A binder to this site on a plasmid stabilization protein from Pasteurellaceae faces a mixed chemical surface. The site is largely helical, with aliphatic and aromatic side chains set among polar and charged ones, so an antibody Fv must cover the hydrophobic groups while leaving their neighbours solvated or hydrogen-bonded.

Target sequence: MAKPWVVTDKARKNIAKILDDVVEYTSHTETGIRLYNELVEKFNLIGMLPKCGKLRADQMGTREVFARSYRIVYQEFDDHIKILTVIHSRQFYPPRVKR

Starting Fv: VH: QVQLQQSDAELVKPGASVKISCKASGYNFGVNIFHWAKQKPEQGLEWIGYILAQLELTKYNEKFKGKATLTADKSSSTAYMQLNSLTSEDSAVYFCKRVESDHWGQGTTLTVSS VL: DIQMTQSPASLSVSVGETVTITCRASENIKRYVAWYQQKQGKSPQLLVYAADKLVDGVPSRFSGSGSGTQYSLKINSLQSEDFGSYYCQHSSSFRLTFGGGTRLEIK

Co-folded model of the target and the binder:
């Protein structure tokens, strides 16, 4: 059975801003509704296949998948999935420090 | 077709809390935005806020921050609005509405009386 | 936030007259305007969306118009069932903004 998923407060704020920005840029609420659907579908997929995302080398126990150009970072727990952040794919997560 | 059924009228005392429900029937509850609005007698409509049900992502009109709390239950296709610290100024009809459509609930009358 | 200023607040008119209700936005809202009719004791009912598109089943005596910051709802040859309240509404970033409403009463 699929694991239920939850979003962190950080991820919730990320998603709210992304949806607001998409609607404002296109001047169409439908674009925001469509993106909301795609994000939810991807979270459901993660619940069904928790290991579908690529492991992140810089954060132990976290994985990532993409919906359009948006990176979804999540962590699998025994009884659920936690969506940690949703960011545009050109942003680092976490910010990288000097090499 | 989507239908929105709201909970029954409430008569409550000042200082109490109330939780109004809005049950969607029809297609896919979790892909829609539920709005809530307030209408006092002989007054216009005021937007309270919205919720994206699957994410429980909320936005509020500043006037209603602290007064209203929006939640949702994915499994029952039901959105909820809790109103806290009720006063006579909260006596109104409250509507739920799906985003950008004419799918409004029938309204829930709240009367706050000593 | 965008403000919607609706006028007039009320009108007293006779059956058969033509009525125009206006809504002014504080900024260009790109024709993202809806008009609702609300009968006493009932939920609002959508008449017009996208400034000038009539909902199926709404009588053709209703029409919407406007662009930029100025929008109007016109009711030609008013019928007895048209009395009630009317609201304009704009939405942006999922936030809703209602005009103050227009109460249309029998003269």
């Amino acid at each position: 059975m699929a694991k239920p998923w939850v979003v962190t407060d950080k991820a919730r704020k990320n998603i709210a801003k992304i949806l607001d920005d998409v609607v404002e840029y296109t001047s169409h609420t439908e674009t925001g509704i469509r993106l909301y659907n795609e994000l939810v579908e991807k979270f459901n997929l993660i619940g069904m296949l928790p290991k579908c995302g690529k492991l992140r080398a810089d954060q132990m126990g976290t994985r990532e998948v993409f919906a359009r150009s948006y990176r979804i970072v999540y962590q699998e727990f025994d009884d659920h999935i936690k969506i940690l952040t949703v960011i545009h794919s050109r942003q680092f997560y976490p910010p990288r420090v000097k090499r | 077709q989507v239908q929105l059924q709201q909970s029954d009228a409430e008569l409550v005392k000042p200082g109490a809390s109330v939780k109004i429900s809005c049950k969607a029937s029809g297609y896919n509850f979790g892909v829609n935005i539920f709005h809530w609005a307030k209408q006092k007698p002989e007054q216009g409509l005021e937007w309270i806020g919205y919720i994206l049900a699957q994410l429980e992502l909320t936005k509020y009109n500043e006037k209603f921050k602290g007064k209203a709390t929006l939640t949702a239950d994915k499994s029952s296709s039901t959105a909820y609005m809790q109103l806290n610290s009720l006063t006579s100024e909260d006596s109104a009809v409250y509507f739920c509405k799906r985003v950008e459509s004419d799918h409004w609930g029938q309204g829930t009358t709240l009367t706050v009386s000593s | 936030d965008i403000q919607m200023t609706q006028s007039p607040a009320s009108l007293s008119v006779s059956v058969g007259e033509t009525v125009t209700i206006t809504c002014r936005a504080s900024e260009n809202i790109k024709r993202y305007v809806a008009w609702y009719q609300q009968k006493q004791g009932k939920s609002p009912q959508l008449l017009v969306y996208a400034a000038d598109k009539l909902v199926d089943g709404v009588p053709s005596r209703f029409s919407g118009s406007g662009s930029g910051t100025q929008y109007s709802l016109k009711i030609n040859s008013l019928q007895s069932e048209d009395f009630g309240s009317y609201y304009c509404q704009h939405s942006s970033s999922f936030r809703l903004t209602f005009g103050g409403g227009t109460r249309l009463e029998i003269k």

Numbering is sequential along each chain rather than by an antibody scheme. Every structure and binding outcome here is computed, and none is measured.

## Step 1: heavy-chain Val31Ser

Following heavy-chain Val31Ser, the binder is predicted to bind about as strongly as before. In CDR-H1, valine rests against target Asn37, whereas serine only grazes target Ile33 and Asn37. The lost packing appears to matter little, and the starting design is retained.

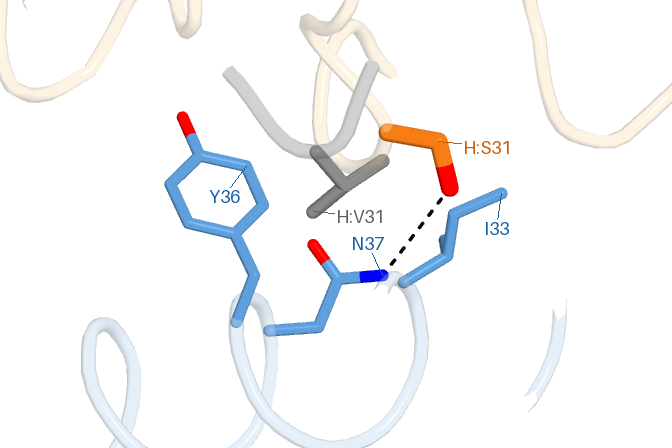
Heavy-chain Val31Ser, with the old side chain in gray, the new one in orange, and target Ile33, Tyr36 and Asn37 in blue. Here and below, any dashes link polar atoms that lie close in one sampled model; the text follows the consensus of the predictions, so the two can differ.

## Step 2: light-chain Tyr32Gln and Ser93Gly

The modelled interaction between the target and the light-chain Tyr32Gln/Ser93Gly variant benefits. In CDR-L1, glutamine still meets target Ser27 but gives up tyrosine's hydrogen bond to that residue's backbone and its contact with target His28. In CDR-L3, glycine trades serine's contact with target Asp20 for a backbone hydrogen bond to target Glu24. Light-chain Ser92 also bonds to that glutamate, and light-chain Phe94 reaches target Ile33. Glycine may let the loop settle closer, but neither replacement is isolated. Both are carried forward.

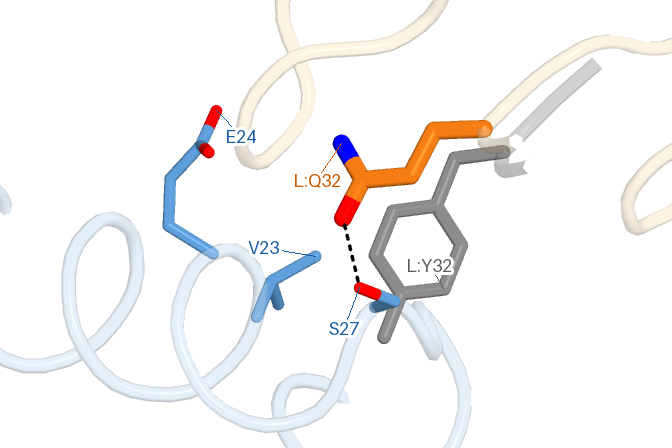
Light-chain Tyr32Gln near target Val23, Glu24 and Ser27, with the old binder superposed on the new pose.

## Step 3: heavy-chain Leu55Met

The binder with heavy-chain Leu55Met is predicted to roughly match the best design so far. Both CDR-H2 residues contact target Trp5, Ile15 and Tyr36 and make a backbone hydrogen bond to target Arg12. The longer methionine also reaches target Phe43, without evident benefit, so leucine stays.

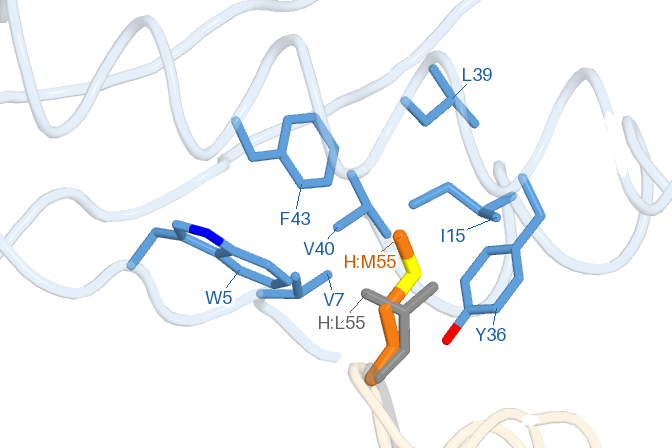
Heavy-chain Leu55Met among target Trp5, Ile15, Tyr36 and Phe43.

## Step 4: heavy-chain Val31Pro and light-chain Gly93Pro

Following heavy-chain Val31Pro and light-chain Gly93Pro, predicted binding is weaker. The heavy-chain proline keeps target Tyr36 and Asn37 but loses Val40. The light-chain proline lies against target Asp20 and Val23, while the CDR-L3 hydrogen bonds to target Glu24 and its contact with target Ile33 disappear. Proline's rigidity and lack of an amide hydrogen could explain this, although either replacement may be responsible. Neither is kept.

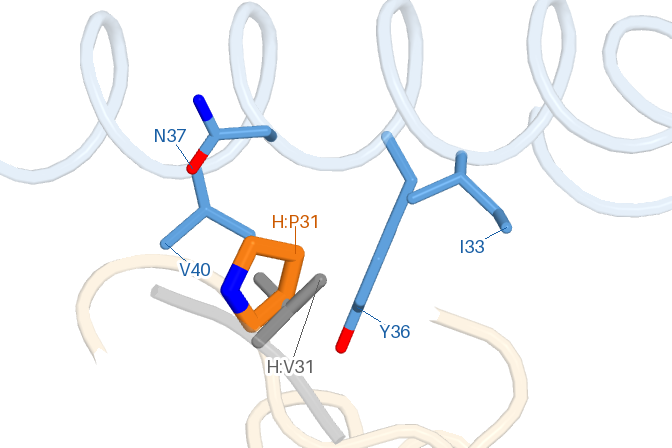
Heavy-chain Val31Pro beside target Tyr36, Asn37 and Val40.

## Step 5: heavy-chain Leu57Met

The computed interaction suffers in the heavy-chain Leu57Met variant. This CDR-H2 leucine lies along target Arg12, Ile15 and Ala16, and methionine loses the isoleucine contact. A branched side chain may fit this helical surface better than a flexible, linear one. Leucine is retained.

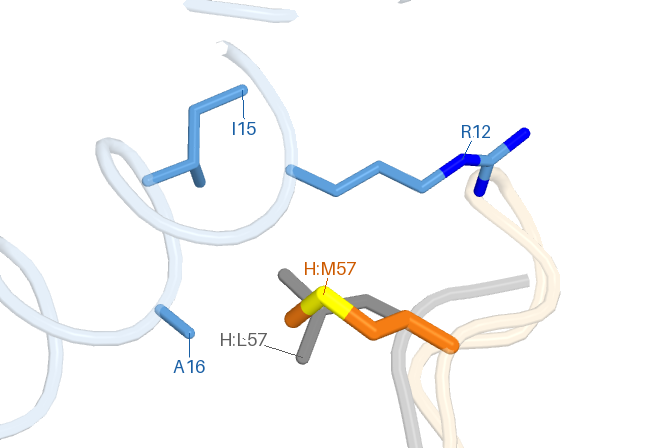
Heavy-chain Leu57Met with target Arg12, Ile15 and Ala16.

## Step 6: heavy-chain Leu57Lys and light-chain Gly93Tyr

The binder with heavy-chain Leu57Lys and light-chain Gly93Tyr is predicted to fall far short of the best design so far. It cannot be placed reliably on the target, so its contacts offer no explanation. Charge where leucine met target Ile15, or bulk where glycine bonded to target Glu24, could each be disruptive. Both replacements are dropped.

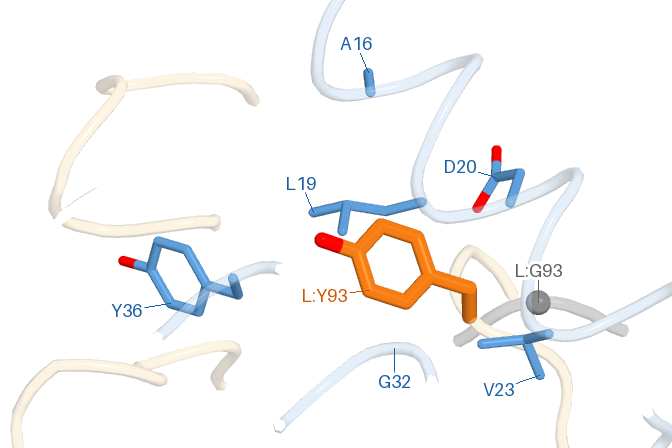
Light-chain Gly93Tyr near target Leu19, Asp20 and Val23, with the variant superposed on the earlier design's pose.

## Step 7: heavy-chain Val99Asn

Following heavy-chain Val99Asn, expected binding is essentially unchanged. Either CDR-H3 residue rests on target Ile33, suggesting that this contact does not require a hydrophobic side chain. Valine stays.

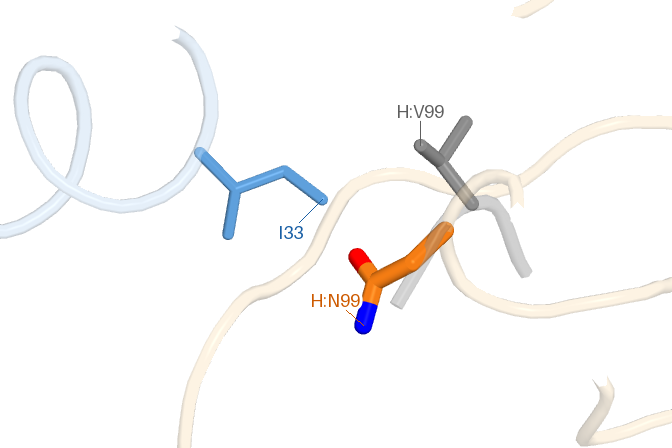
Heavy-chain Val99Asn beside target Ile33.

## Step 8: heavy-chain Gln54Ala and light-chain Gln32Arg

The predicted interaction is largely unaffected by heavy-chain Gln54Ala with light-chain Gln32Arg. In CDR-H2, alanine loses the side-chain hydrogen bond to target Tyr36 but keeps the backbone one, along with packing against target Tyr36 and Val40. Arginine retains target Ser27 and adds a salt bridge to target Glu24. The effects may be small or may cancel, and neither replacement is adopted.

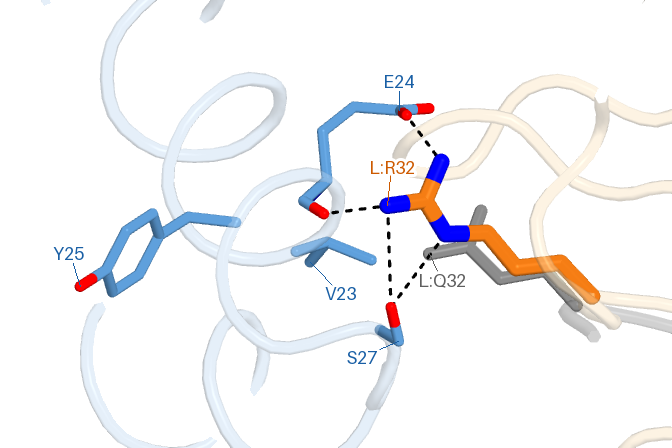
Light-chain Gln32Arg with target Glu24, Tyr25 and Ser27.

## Step 9: heavy-chain Leu55Val

The binder with heavy-chain Leu55Val is predicted to outbind the best design so far. Valine preserves the contacts with target Trp5 and Tyr36 and the backbone bond to target Arg12, while exchanging target Ile15 for Val7. Since methionine's extra reach brings no gain, a compact, β-branched shape may suit this hydrophobic patch better. Valine is carried forward.

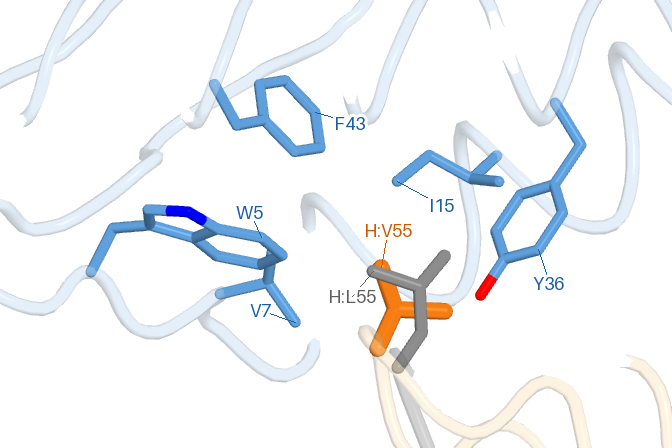
Heavy-chain Leu55Val among target Trp5, Val7, Ile15 and Tyr36.

## Step 10: light-chain Phe94Tyr

Following light-chain Phe94Tyr, the binder is predicted to bind far more weakly. The CDR-L3 phenylalanine sits among target Leu19, Thr29, Gly32 and Ile33; tyrosine loses target Gly32 and touches Val23 instead. The added hydroxyl probably displaces the ring or is costly to bury in this mostly nonpolar pocket. Phenylalanine stays.

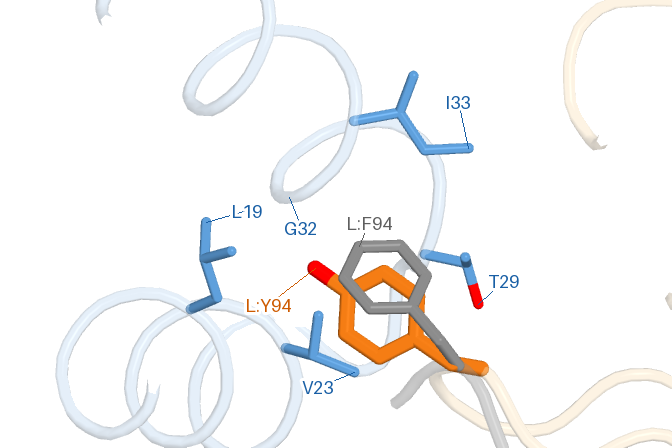
Light-chain Phe94Tyr among target Leu19, Val23, Thr29, Gly32 and Ile33.

## Step 11: heavy-chain Leu57Arg

The modelled interaction between the target and the heavy-chain Leu57Arg variant suffers. Both residues contact target Arg12 and Ala16, and the variant even gains polar links from heavy-chain Tyr50 and Lys59 to target Asp20 and from light-chain Gly93 to target Glu24. The contacts do not explain the decline, though repulsion from target Arg12 is plausible. Leucine is kept.

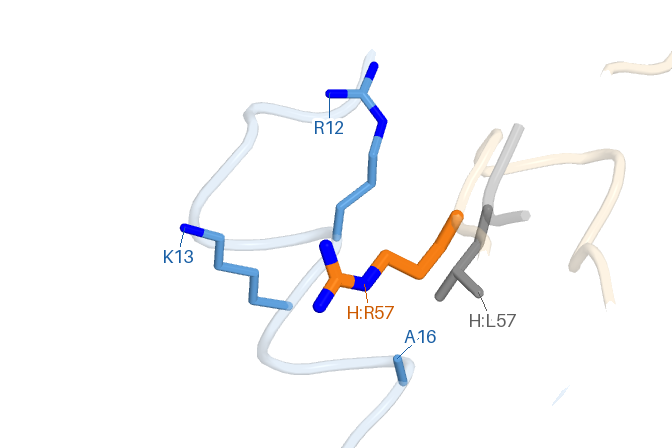
Heavy-chain Leu57Arg beside target Arg12, Lys13 and Ala16.

## Step 12: heavy-chain Gln54Lys

The binder with heavy-chain Gln54Lys is computed to be on a par with the best design so far. Lysine keeps the backbone bond to target Tyr36 and the contact with target Val40. Glutamine's side-chain hydrogen bond is lost and thus seems dispensable. The replacement is not adopted.

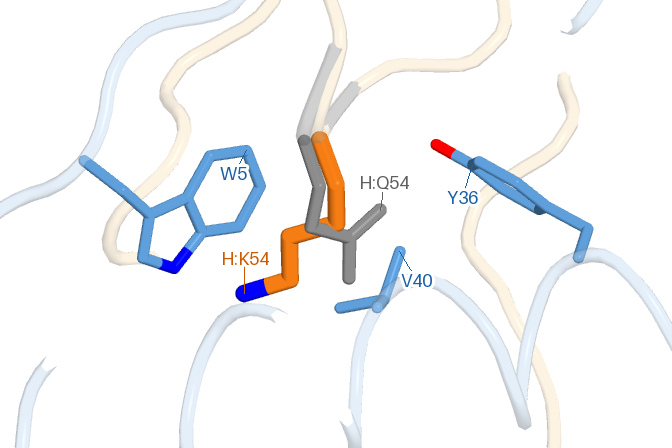
Heavy-chain Gln54Lys with target Trp5, Tyr36 and Val40.

## Step 13: heavy-chain Glu56Asp

Following heavy-chain Glu56Asp, predicted affinity stays about the same. The CDR-H2 glutamate only brushes target Arg12, whereas aspartate, shorter but equally charged, makes a backbone hydrogen bond to it. The bond brings no evident advantage, and glutamate remains.

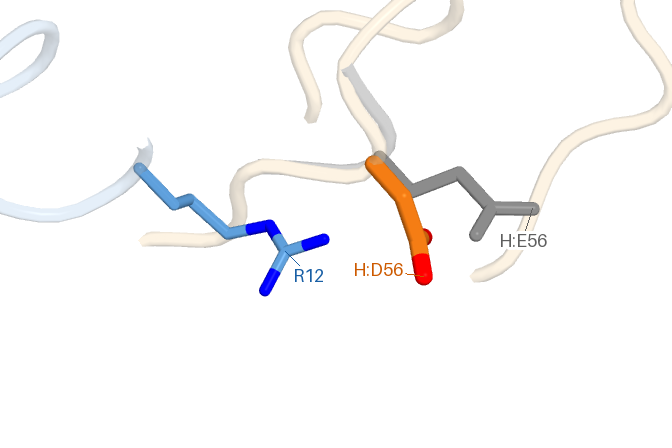
Heavy-chain Glu56Asp beside target Arg12.

## Step 14: light-chain Gln32Asn

The computed interaction is little affected in the light-chain Gln32Asn variant. Glutamine lies against target Ser27, which the shorter amide scarcely reaches, implying that this contact contributes little. Glutamine is retained.

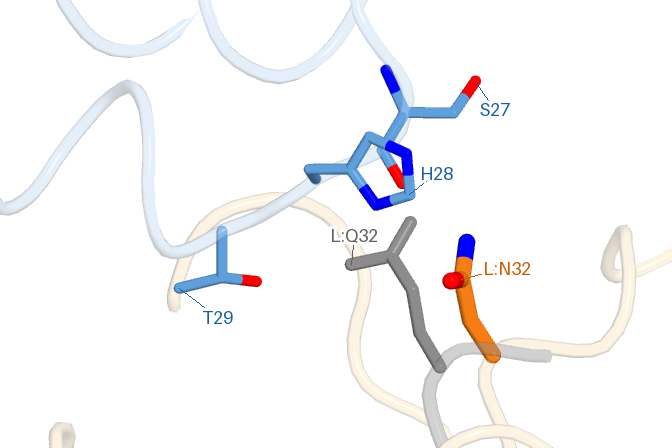
Light-chain Gln32Asn near target Ser27, His28 and Thr29.

## Step 15: light-chain Gln32Ser

The binder with light-chain Gln32Ser is expected to roughly match the best design so far. Serine loses target Ser27 and makes no persistent contact, again suggesting a permissive position. The design is left unchanged.

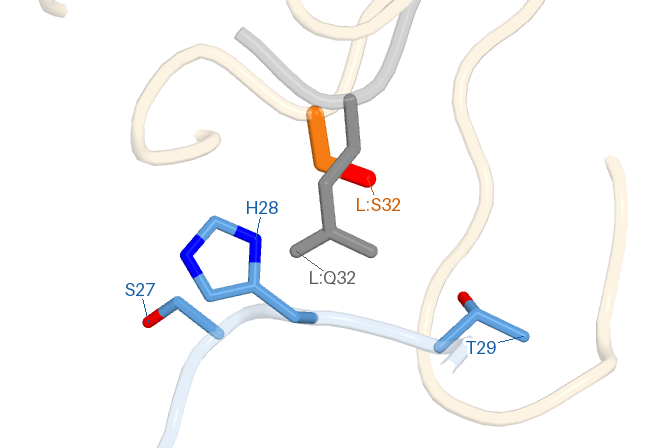
Light-chain Gln32Ser near target Ser27, His28 and Thr29.

## Step 16: heavy-chain Glu100Leu and light-chain Phe94Tyr

Following heavy-chain Glu100Leu and light-chain Phe94Tyr, modelled binding is far weaker. In CDR-H3, leucine settles against target Glu30 and Ile33, which glutamate only skims. Tyrosine loses target Gly32 and Ile33 while gaining Val23. Elsewhere, heavy-chain Lys59 forms a salt bridge with target Asp20, and heavy-chain Val31 leaves target Tyr36. Phe94Tyr alone carries a large penalty and is the likely cause, which leucine does not rescue. Neither is kept.

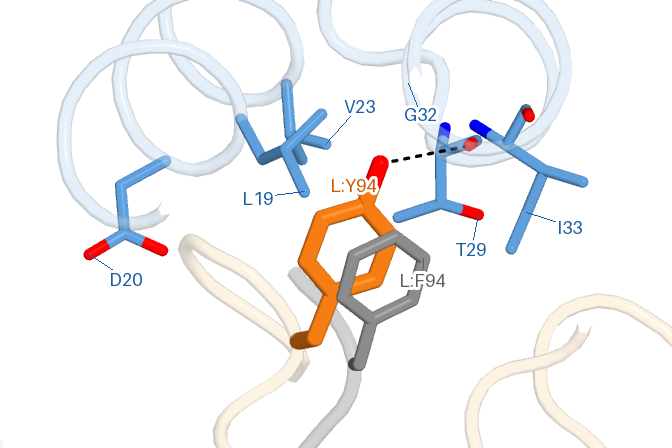
Light-chain Phe94Tyr with target Leu19, Val23, Thr29, Gly32 and Ile33.

## Step 17: heavy-chain Gln54Gly

The predicted interaction between the target and the heavy-chain Gln54Gly variant benefits. Glycine gives up the side-chain contacts with target Tyr36 and Val40 but keeps its backbone bond to the tyrosine. Heavy-chain Gly30 gains a backbone bond to that same residue, while heavy-chain Val31 loses contact with it. Because neither lysine nor alanine (tested only in a pair) brings a gain, glycine's backbone freedom may be what helps. It is carried forward.

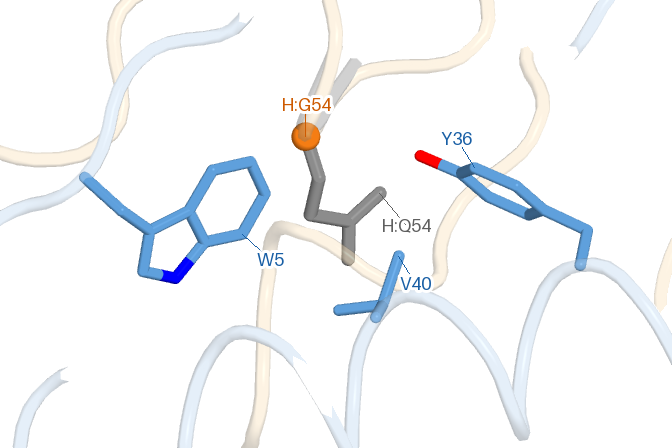
Heavy-chain Gln54Gly with target Trp5, Tyr36 and Val40.

## Final design and target preferences

The best design overall combines heavy-chain Gln54Gly and Leu55Val with light-chain Tyr32Gln and Ser93Gly. It is predicted to bind far better than the starting Fv, and its interface is modelled with confidence.

Final Fv: VH: QVQLQQSDAELVKPGASVKISCKASGYNFGVNIFHWAKQKPEQGLEWIGYILAGVELTKYNEKFKGKATLTADKSSSTAYMQLNSLTSEDSAVYFCKRVESDHWGQGTTLTVSS VL: DIQMTQSPASLSVSVGETVTITCRASENIKRQVAWYQQKQGKSPQLLVYAADKLVDGVPSRFSGSGSGTQYSLKINSLQSEDFGSYYCQHSSGFRLTFGGGTRLEIK

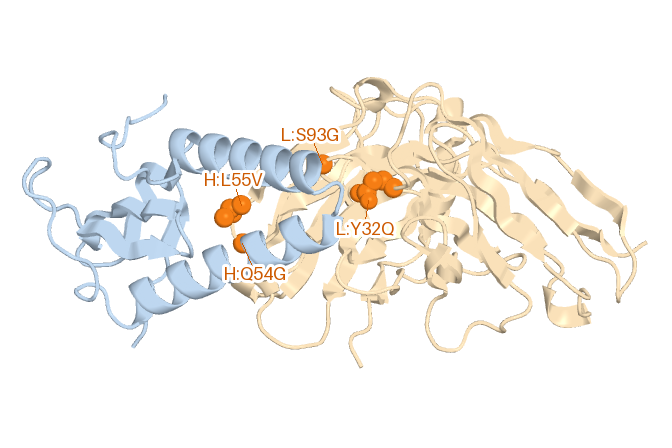
The whole final complex, with the target in pale blue, the binder in pale orange, and side chains that differ from the start as orange spheres.

The predictions favor hydrophobic anchors of well-matched shape: phenylalanine at light-chain 94 against target Leu19, Gly32 and Ile33, compact valine at heavy-chain 55 against target Trp5, Val7 and Tyr36, and leucine at heavy-chain 57 along target Arg12, Ile15 and Ala16. They also favor glycine at heavy-chain 54, which joins heavy-chain Gly30 in backbone bonding to target Tyr36, and possibly glycine at light-chain 93, whose effect is never isolated. Light-chain 32 and heavy-chain 31, 56 and 99 tolerate the polar replacements tried.

The predictions disfavor a ring hydroxyl at light-chain 94 and methionine or positive charge at heavy-chain 57. On paired evidence only, they also caution against proline at heavy-chain 31 and proline or tyrosine at light-chain 93. Overall, they reward close nonpolar fit and adaptable loops more consistently than added salt bridges.